Designing an antibody against a NigD-like beta sandwich

A tryptophan on a beta strand is the most distinctive residue of this site on the NigD-like C-terminal beta sandwich domain-containing protein from Sunxiuqinia. Around it lie other aromatic rings, charged side chains and loops containing glycine and cysteine. The binder is an antibody Fv. All structures and outcomes here are computed, and none comes from an experiment.

Target sequence: MNKFSLILLLAFIWACTEKQEVPDLKIKTTGVSDYVDLNFSNADSLMNDPVKINTVKVEGDLLIVNLSYGGGCKVHTIDLARVHPWCGTPPLPPPSFEIRHNANNDFCEAWFTETLQFDISRLRESGESPVTFTFSATGYGDEHFQKELSYEFE

Starting antibody: VH: QVQLVQSGAEVVKPGASVKVSCKASGYTDDGYYIHWVRQAPGQGLEWIGSIFSLDGKANYAQKFQGRATLTVDTSISTAYMELSRLRSDDTAVYYCTRRGGGDPISSGVWGKGTTVTVSS VL: DIVMTQTPLSLSVTPGQPASISCKSSQSLYAYRYGYHLSWYLQKPGQSPQSLIYKASNRASGVPDRFSGSGSGTDFTLKISRVEAEDVGVYYCGQSLEKPYTFGSGTKVEIK

Predicted starting complex, target first:
Amino acid sequence: MNKFSLILLLAFIWACTEKQEVPDLKIKTTGVSDYVDLNFSNADSLMNDPVKINTVKVEGDLLIVNLSYGGGCKVHTIDLARVHPWCGTPPLPPPSFEIRHNANNDFCEAWFTETLQFDISRLRESGESPVTFTFSATGYGDEHFQKELSYEFE
Amino acid sequence: QVQLVQSGAEVVKPGASVKVSCKASGYTDDGYYIHWVRQAPGQGLEWIGSIFSLDGKANYAQKFQGRATLTVDTSISTAYMELSRLRSDDTAVYYCTRRGGGDPISSGVWGKGTTVTVSS
Amino acid sequence: DIVMTQTPLSLSVTPGQPASISCKSSQSLYAYRYGYHLSWYLQKPGQSPQSLIYKASNRASGVPDRFSGSGSGTDFTLKISRVEAEDVGVYYCGQSLEKPYTFGSGTKVEIK
């Protein structure tokens, strides 16, 4: 009785408030995201909490990332960031991407694995295919993931 | 396919320390939490603490803070629990447990337990 | 600390009959995205605990479908639709929402 009424009330309140504050994570899980440009002026705008990168690959215009992290009690945000050189003189370094994870101080101990898709087609603006780029992420402890990848387009 | 193999039974005197090992086999990932749980004779289950494999960070129940030390050696897939300043009421079976497979459907796998007897 | 209250403390069941075990927590075990941080375990005589149910209602690998978990908020139930001789042992609920993780006192299930 009380449980049924509480569940119904909580479900209603939860759906209303969670829909306003939470849906973007679920939407990102089911969809394709664009990447964020980071430079000196906004370098600290994205948190850099650790993730475990399991696989990363390019398929068509998408960077496909399978990653894992701890949590289960709060909303997490995971972005792909393109990090631009501070002052560029030729020759410029290859494009550099980082995973940026905001764990929102989630100290829960569930272990999640997700596959995320990022549209990297803006790299076409460099002109010629293929575009070689680096992909990196901050891992747990002292670990740092880094891999060189190639984007081919026509 | 996954197993947790614990070290053998220990008989120790009050005031001593004991170190129990828990070796994992059959796992394919390196990110995991190992939990330690004990059970005194005829009693229920009591959580001691947990440790995360990738950063070695441990958490302890307040009752065990300062007496229990959890460590992990990922090179040999082995976790350890050390309990110091043992008392007779520390006599128990000590279990390690961790998730059995992929997240989020993990179904904890338990070691067979290590009997620690504190006897004068 | 989250207190887990388990009832009954013991059950004596005729083979083939259903059994039901209640577990109540002192606060909600719900967490966003995960669901309910409630698990059920069985400890058969002379053995270590084994996982039966996680997330309140999901059966662990290899657990027969006669075991089911339900509940929400603070009230949870483990049901065995037809008790078999191999189901004898002590059943525990446990929460993993807040440290220290805590367990119910156990329910001993016997065959009569």

Numbering runs sequentially along each chain and follows no antibody scheme. Each round is compared with the parent sequence, the best design up to that point.

What happens with heavy-chain Y33K, which replaces a tyrosine resting against the target's Glu109?

Prediction: Binding is computed to be far weaker, and the mutation is dropped. No reliable complex emerges, so contacts cannot explain the loss. A lysine might seem a natural partner for glutamate, but opposite charges pay off only when the geometry suits them.

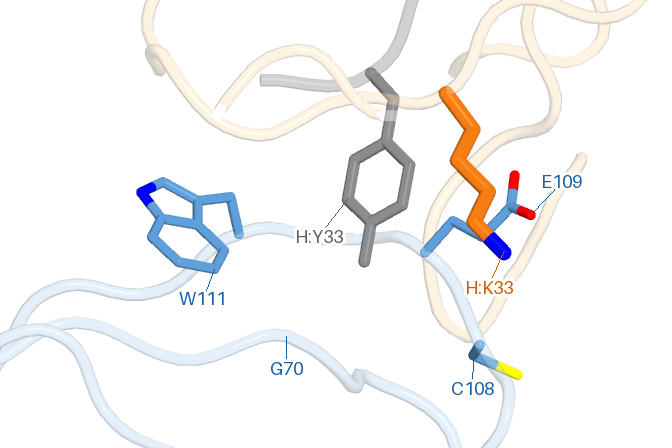
Heavy-chain Y33K, with the old side chain gray, the new one orange, and target Gly70, Cys108, Glu109 and Trp111 blue. Each close-up shows one of several predicted models, with close polar atoms joined by dashes; the description keeps to bonds found in a majority of the models.

What about heavy-chain Y33V with light-chain R33K/K99V? On the target, the tyrosine touches Glu109, while the arginine hydrogen-bonds to Tyr69, lies against Phe112 and forms a salt bridge with Glu114. The lysine pairs with Glu109 and bonds to the Phe107 backbone.

Prediction: The combination greatly underperforms in silico and yields no dependable binding geometry. Disturbing two partners of target Glu109 may be costly, but no single mutation can be blamed.

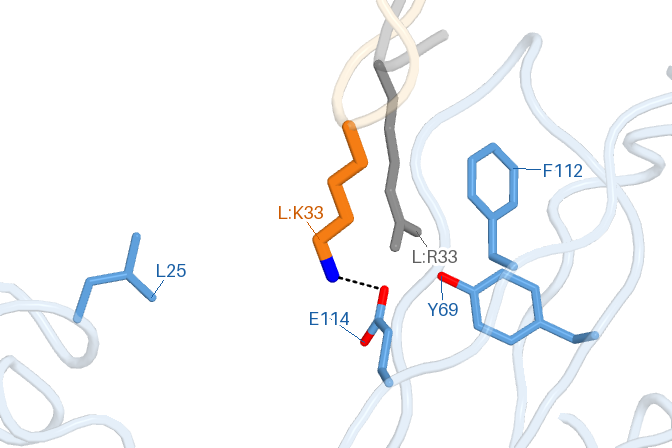
Light-chain R33K beside target Tyr69, Phe112 and Glu114.

How does heavy-chain F52T fare, given that the phenylalanine sits against target Trp111 and Tyr140?

Prediction: It is expected to reduce affinity sharply. The antibody cannot be placed with confidence, though a small polar threonine plausibly fails to cover two aromatic side chains as a ring does.

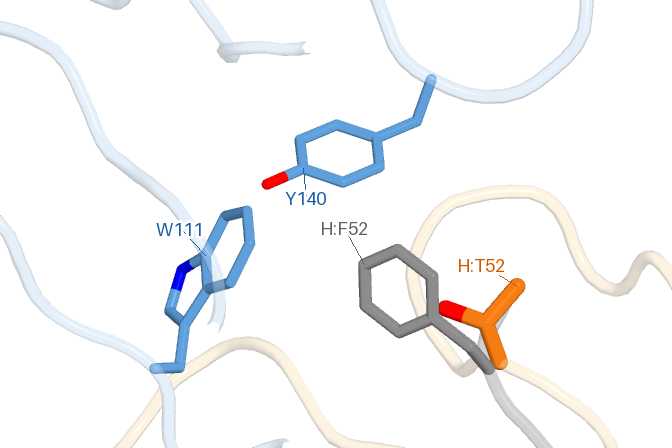
Heavy-chain F52T with target Trp111 and Tyr140.

What does heavy-chain D55Y do, where the aspartate only grazes target Tyr140 and Gly141?

Prediction: Modelled binding is much weaker, with no trustworthy structure to show why. Even a lightly engaged position may lack room for a large ring. The starting design remains the parent sequence.

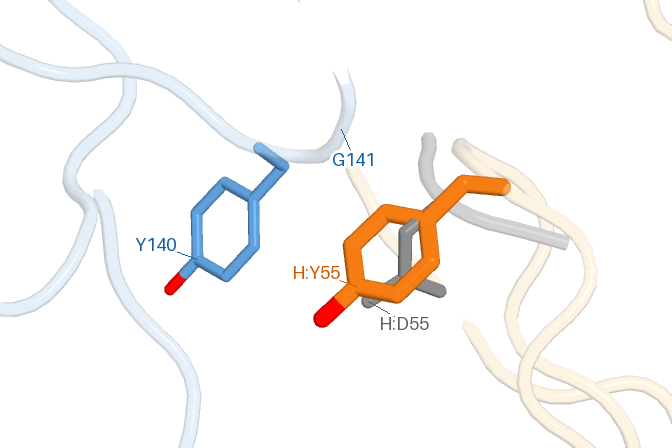
Heavy-chain D55Y near target Tyr140 and Gly141.

What follows from light-chain Y34L, at a CDR-L1 tyrosine contacting target Gly72 and Ala110?

Prediction: This variant is predicted to bind more tightly and becomes the parent sequence. The leucine meets target Gly72 and Phe112. Elsewhere, heavy-chain Pro104 gains contact with target Phe112, and light-chain Tyr32 with target Lys74. A smaller hydrophobic side chain may let the neighboring loops settle closer.

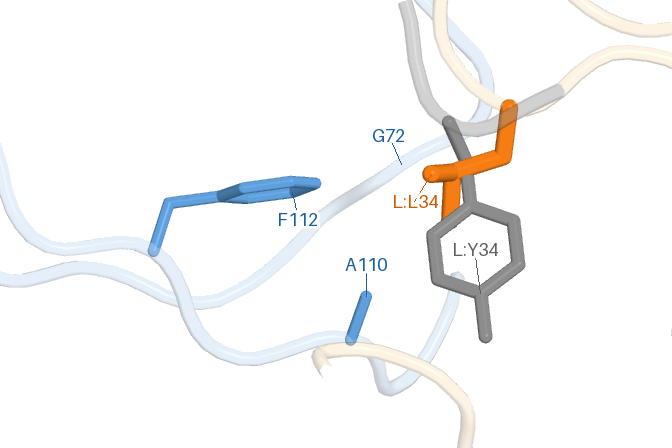
Light-chain Y34L among target Gly72, Ala110 and Phe112.

And light-chain H37L, whose histidine hydrogen-bonds to the target's Gly72 backbone and touches Cys73?

Prediction: The mutation is computed to be favorable and is carried forward. Leucine makes no lasting target contact, and light-chain Ala31 loses its packing with target Cys73. However, light-chain Arg33 now lies against target Gly72, and their backbones share a hydrogen bond. Removing the histidine may free that glycine for a better partner.

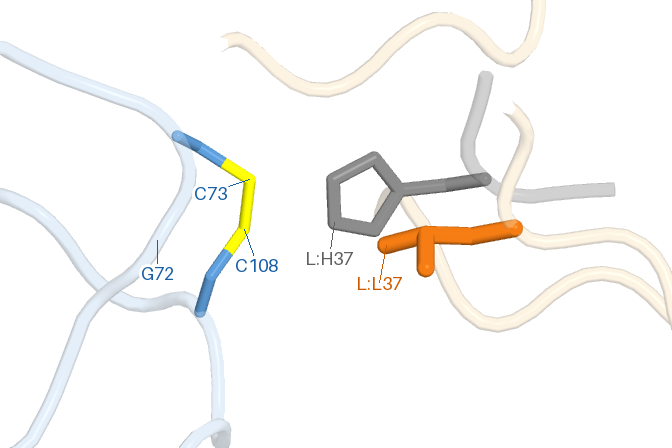
Light-chain H37L with target Gly72, Cys73 and Cys108.

What is the effect of heavy-chain G31L, at a glycine that just brushes target Trp111?

Prediction: It underperforms in silico, so glycine stays. The leucine does reach the tryptophan, and light-chain Ala31 regains target Cys73, but light-chain Tyr101 stops packing against target Glu109. Added bulk may disturb the fit elsewhere.

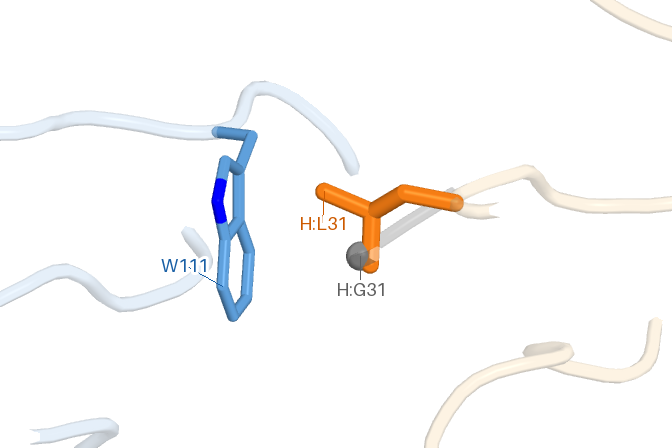
Heavy-chain G31L beside target Trp111.

How does heavy-chain L54F behave alongside light-chain R33N/Y101F? On the target, the leucine touches Trp111 and Tyr140, the arginine engages Tyr69, Gly72, Phe112 and Glu114, and the tyrosine hydrogen-bonds to Glu109.

Prediction: Together they are expected to reduce affinity greatly. Heavy-chain Phe54 adds contact with target Lys52. Light-chain Asn33 keeps target Gly72 and Phe112 but loses Tyr69 and Glu114, and light-chain Phe101 lacks the hydroxyl that bonded to target Glu109. The lost polar links are a plausible cause, though this round cannot separate the mutations.

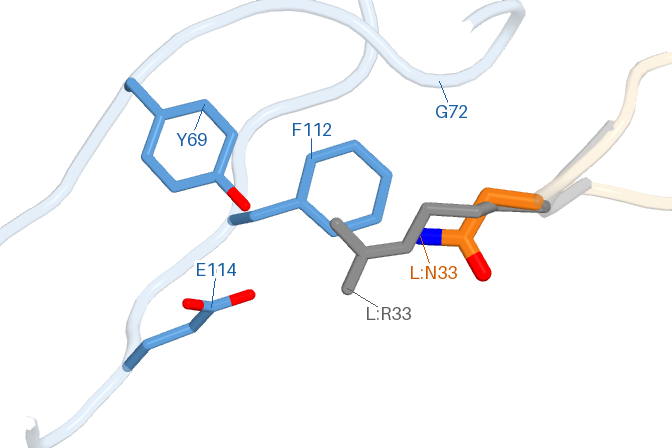
Light-chain R33N with target Tyr69, Gly72, Phe112 and Glu114.

What if heavy-chain F52H changes the ring lying against target Trp111 and Tyr140?

Prediction: The swap is computed to be strongly unfavorable. Histidine touches both residues, and new contacts appear, including a hydrogen bond from the heavy-chain Gly31 backbone to target Trp111, while light-chain Tyr101 loses packing with target Glu109. These shifts hardly explain so large a drop. The aromatic patch probably prefers a larger, less polar ring.

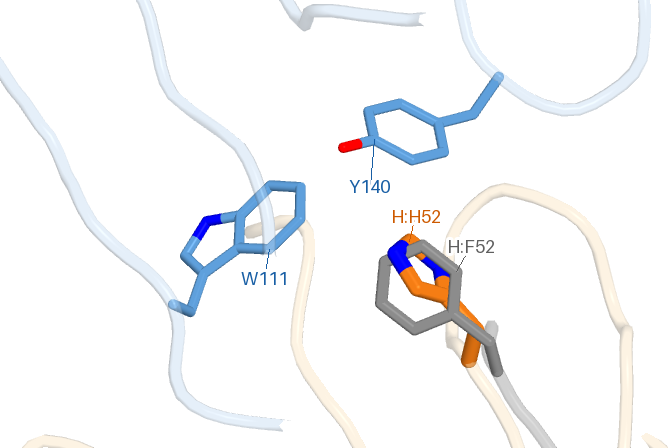
Heavy-chain F52H next to target Trp111 and Tyr140.

What comes of heavy-chain D29S/Y33N with light-chain A31G? The aspartate has no stable target contact, the tyrosine leans on target Glu109, and the alanine skims target Gly72 and Cys73.

Prediction: The trio outperforms the parent sequence in silico, and all three are kept. Heavy-chain Ser29 grazes target Lys52, heavy-chain Asn33 still meets target Glu109, and light-chain Gly31 skims the same loop. That glutamate loses a hydrogen bond from heavy-chain Ser50 and packing from light-chain Tyr101. The contacts do not explain the gain, and no one mutation can take credit.

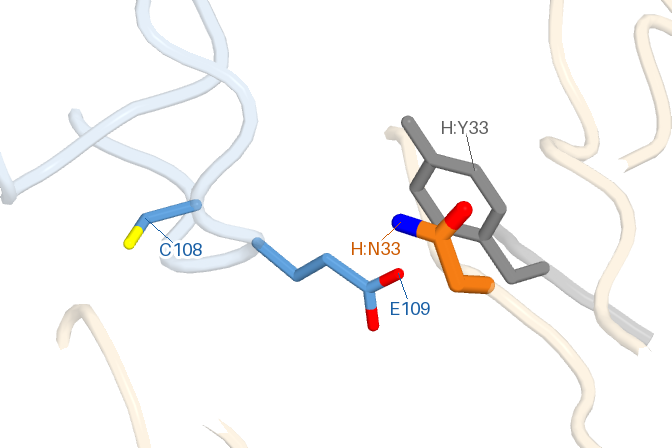
Heavy-chain Y33N near target Cys108 and Glu109.

How does heavy-chain D30V turn out? The aspartate, initially paired with target Lys52, now rests against target Trp111 and hydrogen-bonds to it.

Prediction: The variant is predicted to bind far more weakly. Valine scarcely reaches the tryptophan. Although light-chain Tyr32 gains a backbone bond with target Cys73, heavy-chain Pro104 loses its own with target Trp111, and heavy-chain Ile105 leaves target Ala110. The aspartate's hydrogen bond may help align CDR-H3 with the target strand.

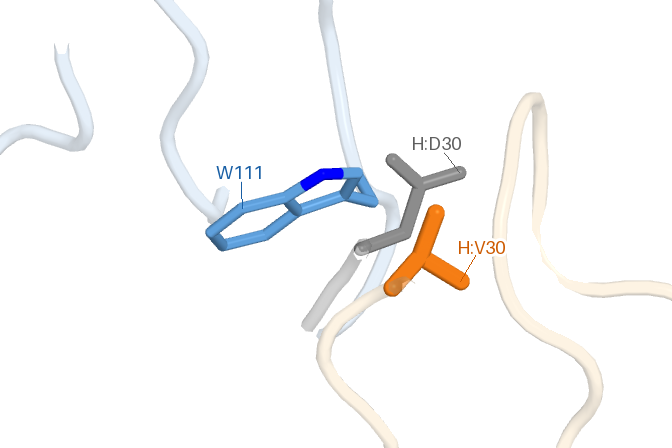
Heavy-chain D30V beside target Trp111.

What does heavy-chain G31Y bring to the glycine at the fringe of target Trp111?

Prediction: Computed binding is much weaker. Tyrosine contacts target Lys52 and Trp111, and the light chain gains backbone bonds to target Gly72 and Cys73. But heavy-chain Asp30 loses its packing with the tryptophan, and heavy-chain Pro104 its links to target Trp111 and Phe112. As with leucine, a bulky residue here seems to displace more useful contacts.

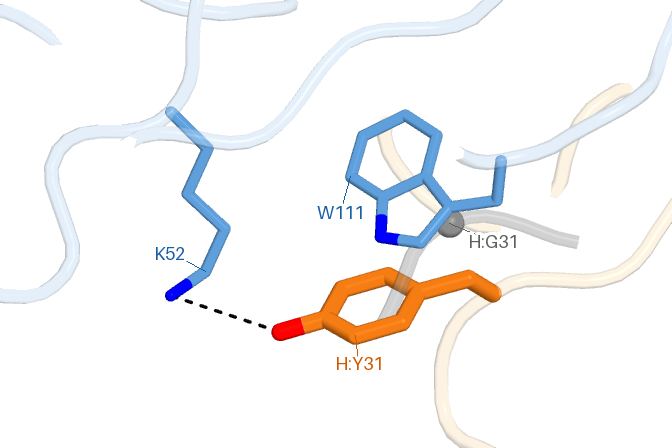
Heavy-chain G31Y with target Lys52 and Trp111.

What about heavy-chain L54F alone, at the leucine touching target Trp111 and Tyr140?

Prediction: It underperforms by a wide margin in silico. Phenylalanine keeps both partners and adds target Lys52, yet heavy-chain Pro104 loses its backbone bond to target Trp111 and its contact with Phe112. The larger ring may nudge the antibody out of position, and could have contributed to the loss in the earlier combination.

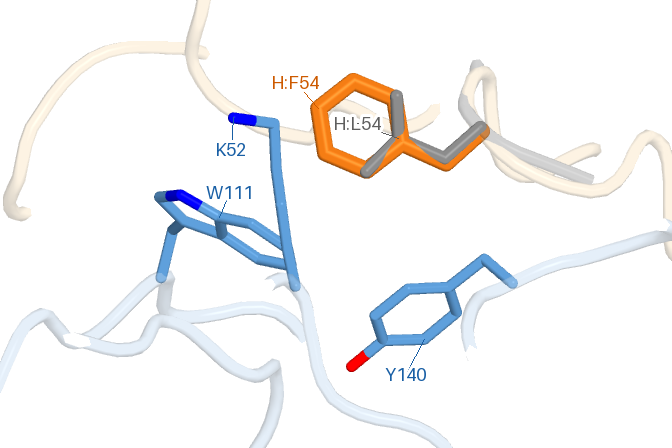
Heavy-chain L54F among target Lys52, Trp111 and Tyr140.

What results from heavy-chain D30T with light-chain G31D/R33G? On the target, the aspartate bonds to Trp111, the glycine brushes Gly72 and Cys73, and the arginine holds Tyr69, Gly72, Phe112 and Glu114.

Prediction: This set is expected to reduce affinity severely, and no convincing complex forms in the model. Losing polar anchors on both chains is a likely reason, but their shares are unknown.

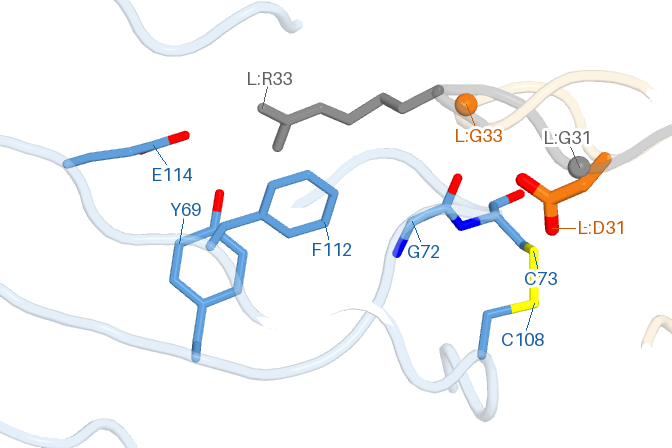
Light-chain G31D/R33G overlaid on the parent pose, with target Tyr69, Gly72, Cys73, Phe112 and Glu114.

How does light-chain R33G fare by itself, replacing the arginine that spans target Tyr69, Gly72, Phe112 and Glu114?

Prediction: It is computed to be highly unfavorable. Glycine keeps no persistent contact, and the antibody shifts on the target. Heavy-chain Pro104 and Ile105 lose their links to target Ala110, Trp111 and Phe112. The arginine thus appears to orient the whole antibody as well as supplying a salt bridge.

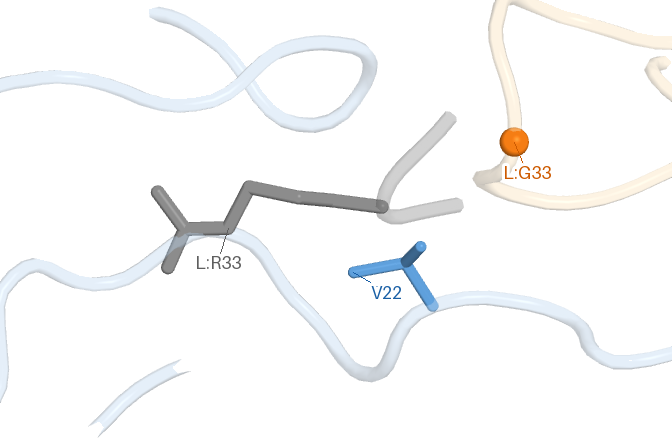
Light-chain R33G, with the parent antibody overlaid on the variant's pose and target Val22 drawn.

What happens with light-chain R33Y/L34H/Y101D? On the target, the arginine has those same partners, the leucine now touches Gly72 and Ala110, and the tyrosine hydrogen-bonds to Glu109.

Prediction: The variant is predicted to bind more weakly. The new tyrosine retains only target Gly72, histidine keeps the leucine's contacts, and aspartate finds no regular partner. Heavy-chain His35 gains packing with target Glu109, while CDR-H3 loses links to target Ala110 and Trp111. Lost polar bonds, or an acid placed near a glutamate, may be responsible.

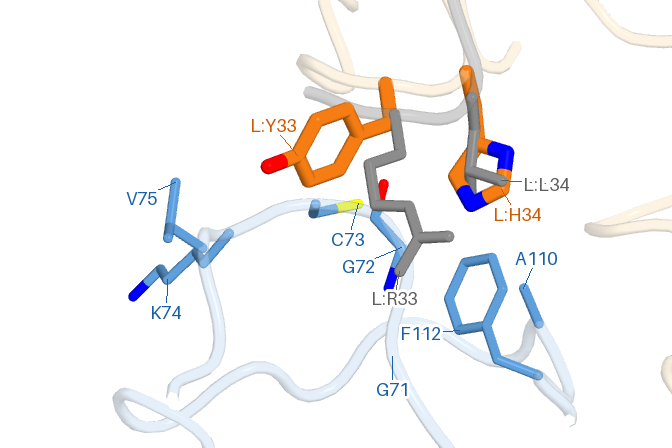
Light-chain R33Y/L34H with target Gly71 through Val75, Ala110 and Phe112.

And heavy-chain F52N/P104S with light-chain Y32F? On the target, the phenylalanine covers Trp111 and Tyr140, the proline shares a backbone bond with Trp111 and touches Phe112, and the tyrosine lies along Cys73, Lys74 and Val75.

Prediction: Modelled binding is far weaker, so the parent sequence stands. Neither new heavy-chain residue stays in touch with the target. Light-chain Phe32 keeps its loop contacts and, like light-chain Leu34, gains a backbone bond to target Gly72. These additions apparently cannot offset what is lost around the tryptophan.

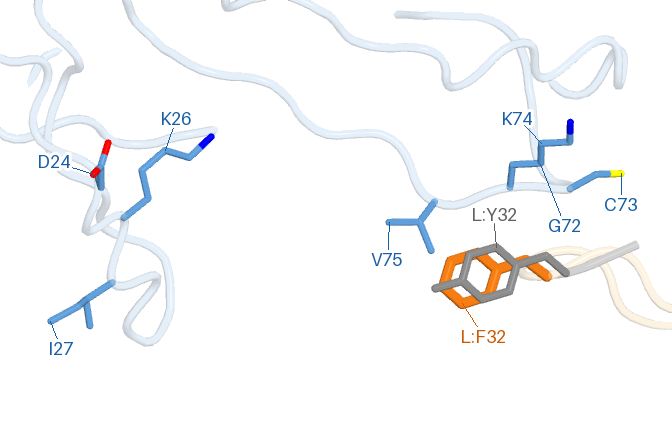
Light-chain Y32F with target Gly72, Cys73, Lys74 and Val75.

The best design overall carries heavy-chain D29S/Y33N and light-chain A31G/Y34L/H37L. It is predicted to bind far more tightly than the starting antibody, with a confidently modelled interface.

Final antibody: VH: QVQLVQSGAEVVKPGASVKVSCKASGYTSDGYNIHWVRQAPGQGLEWIGSIFSLDGKANYAQKFQGRATLTVDTSISTAYMELSRLRSDDTAVYYCTRRGGGDPISSGVWGKGTTVTVSS VL: DIVMTQTPLSLSVTPGQPASISCKSSQSLYGYRLGYLLSWYLQKPGQSPQSLIYKASNRASGVPDRFSGSGSGTDFTLKISRVEAEDVGVYYCGQSLEKPYTFGSGTKVEIK

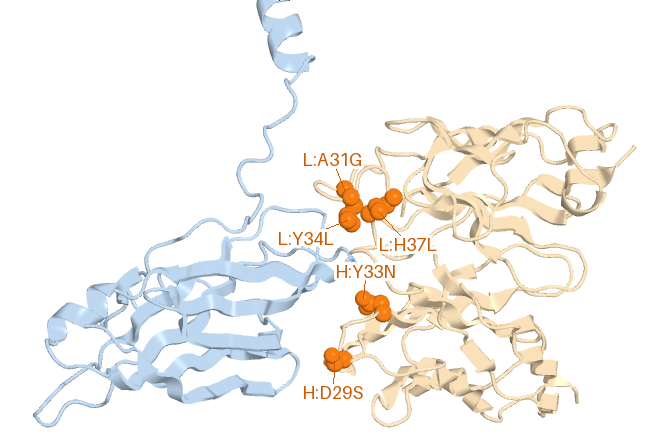
The whole final complex, with the target pale blue, the antibody pale orange, and side chains that differ from the start as orange spheres.

What does this target want from a binder? Against its Trp111 and Tyr140, the predictions favor closely fitted hydrophobic side chains, heavy-chain Phe52 and Leu54, flanked by heavy-chain Asp30 and Asp55. Heavy-chain Pro104 and Ile105 follow the target from Ala110 to Phe112, and their contacts often vanish in variants predicted to be weaker.

In the light chain, they favor the long, positive Arg33 reaching target Tyr69 and Glu114, and leucines at positions 34 and 37, while light-chain Tyr32 covers the target's Cys73 loop. Target Glu109 sits among polar partners: heavy-chain Asn33 and His35, and light-chain Lys99 and Tyr101.

The predictions argue against bulk at heavy-chain position 31, aromatic rings at 54 and 55, small or polar residues at 52, valine at 30 and lysine at 33, and against replacing light-chain Arg33. Extra contacts from a larger side chain repeatedly come at the expense of others, so each mutation is best judged across the whole interface.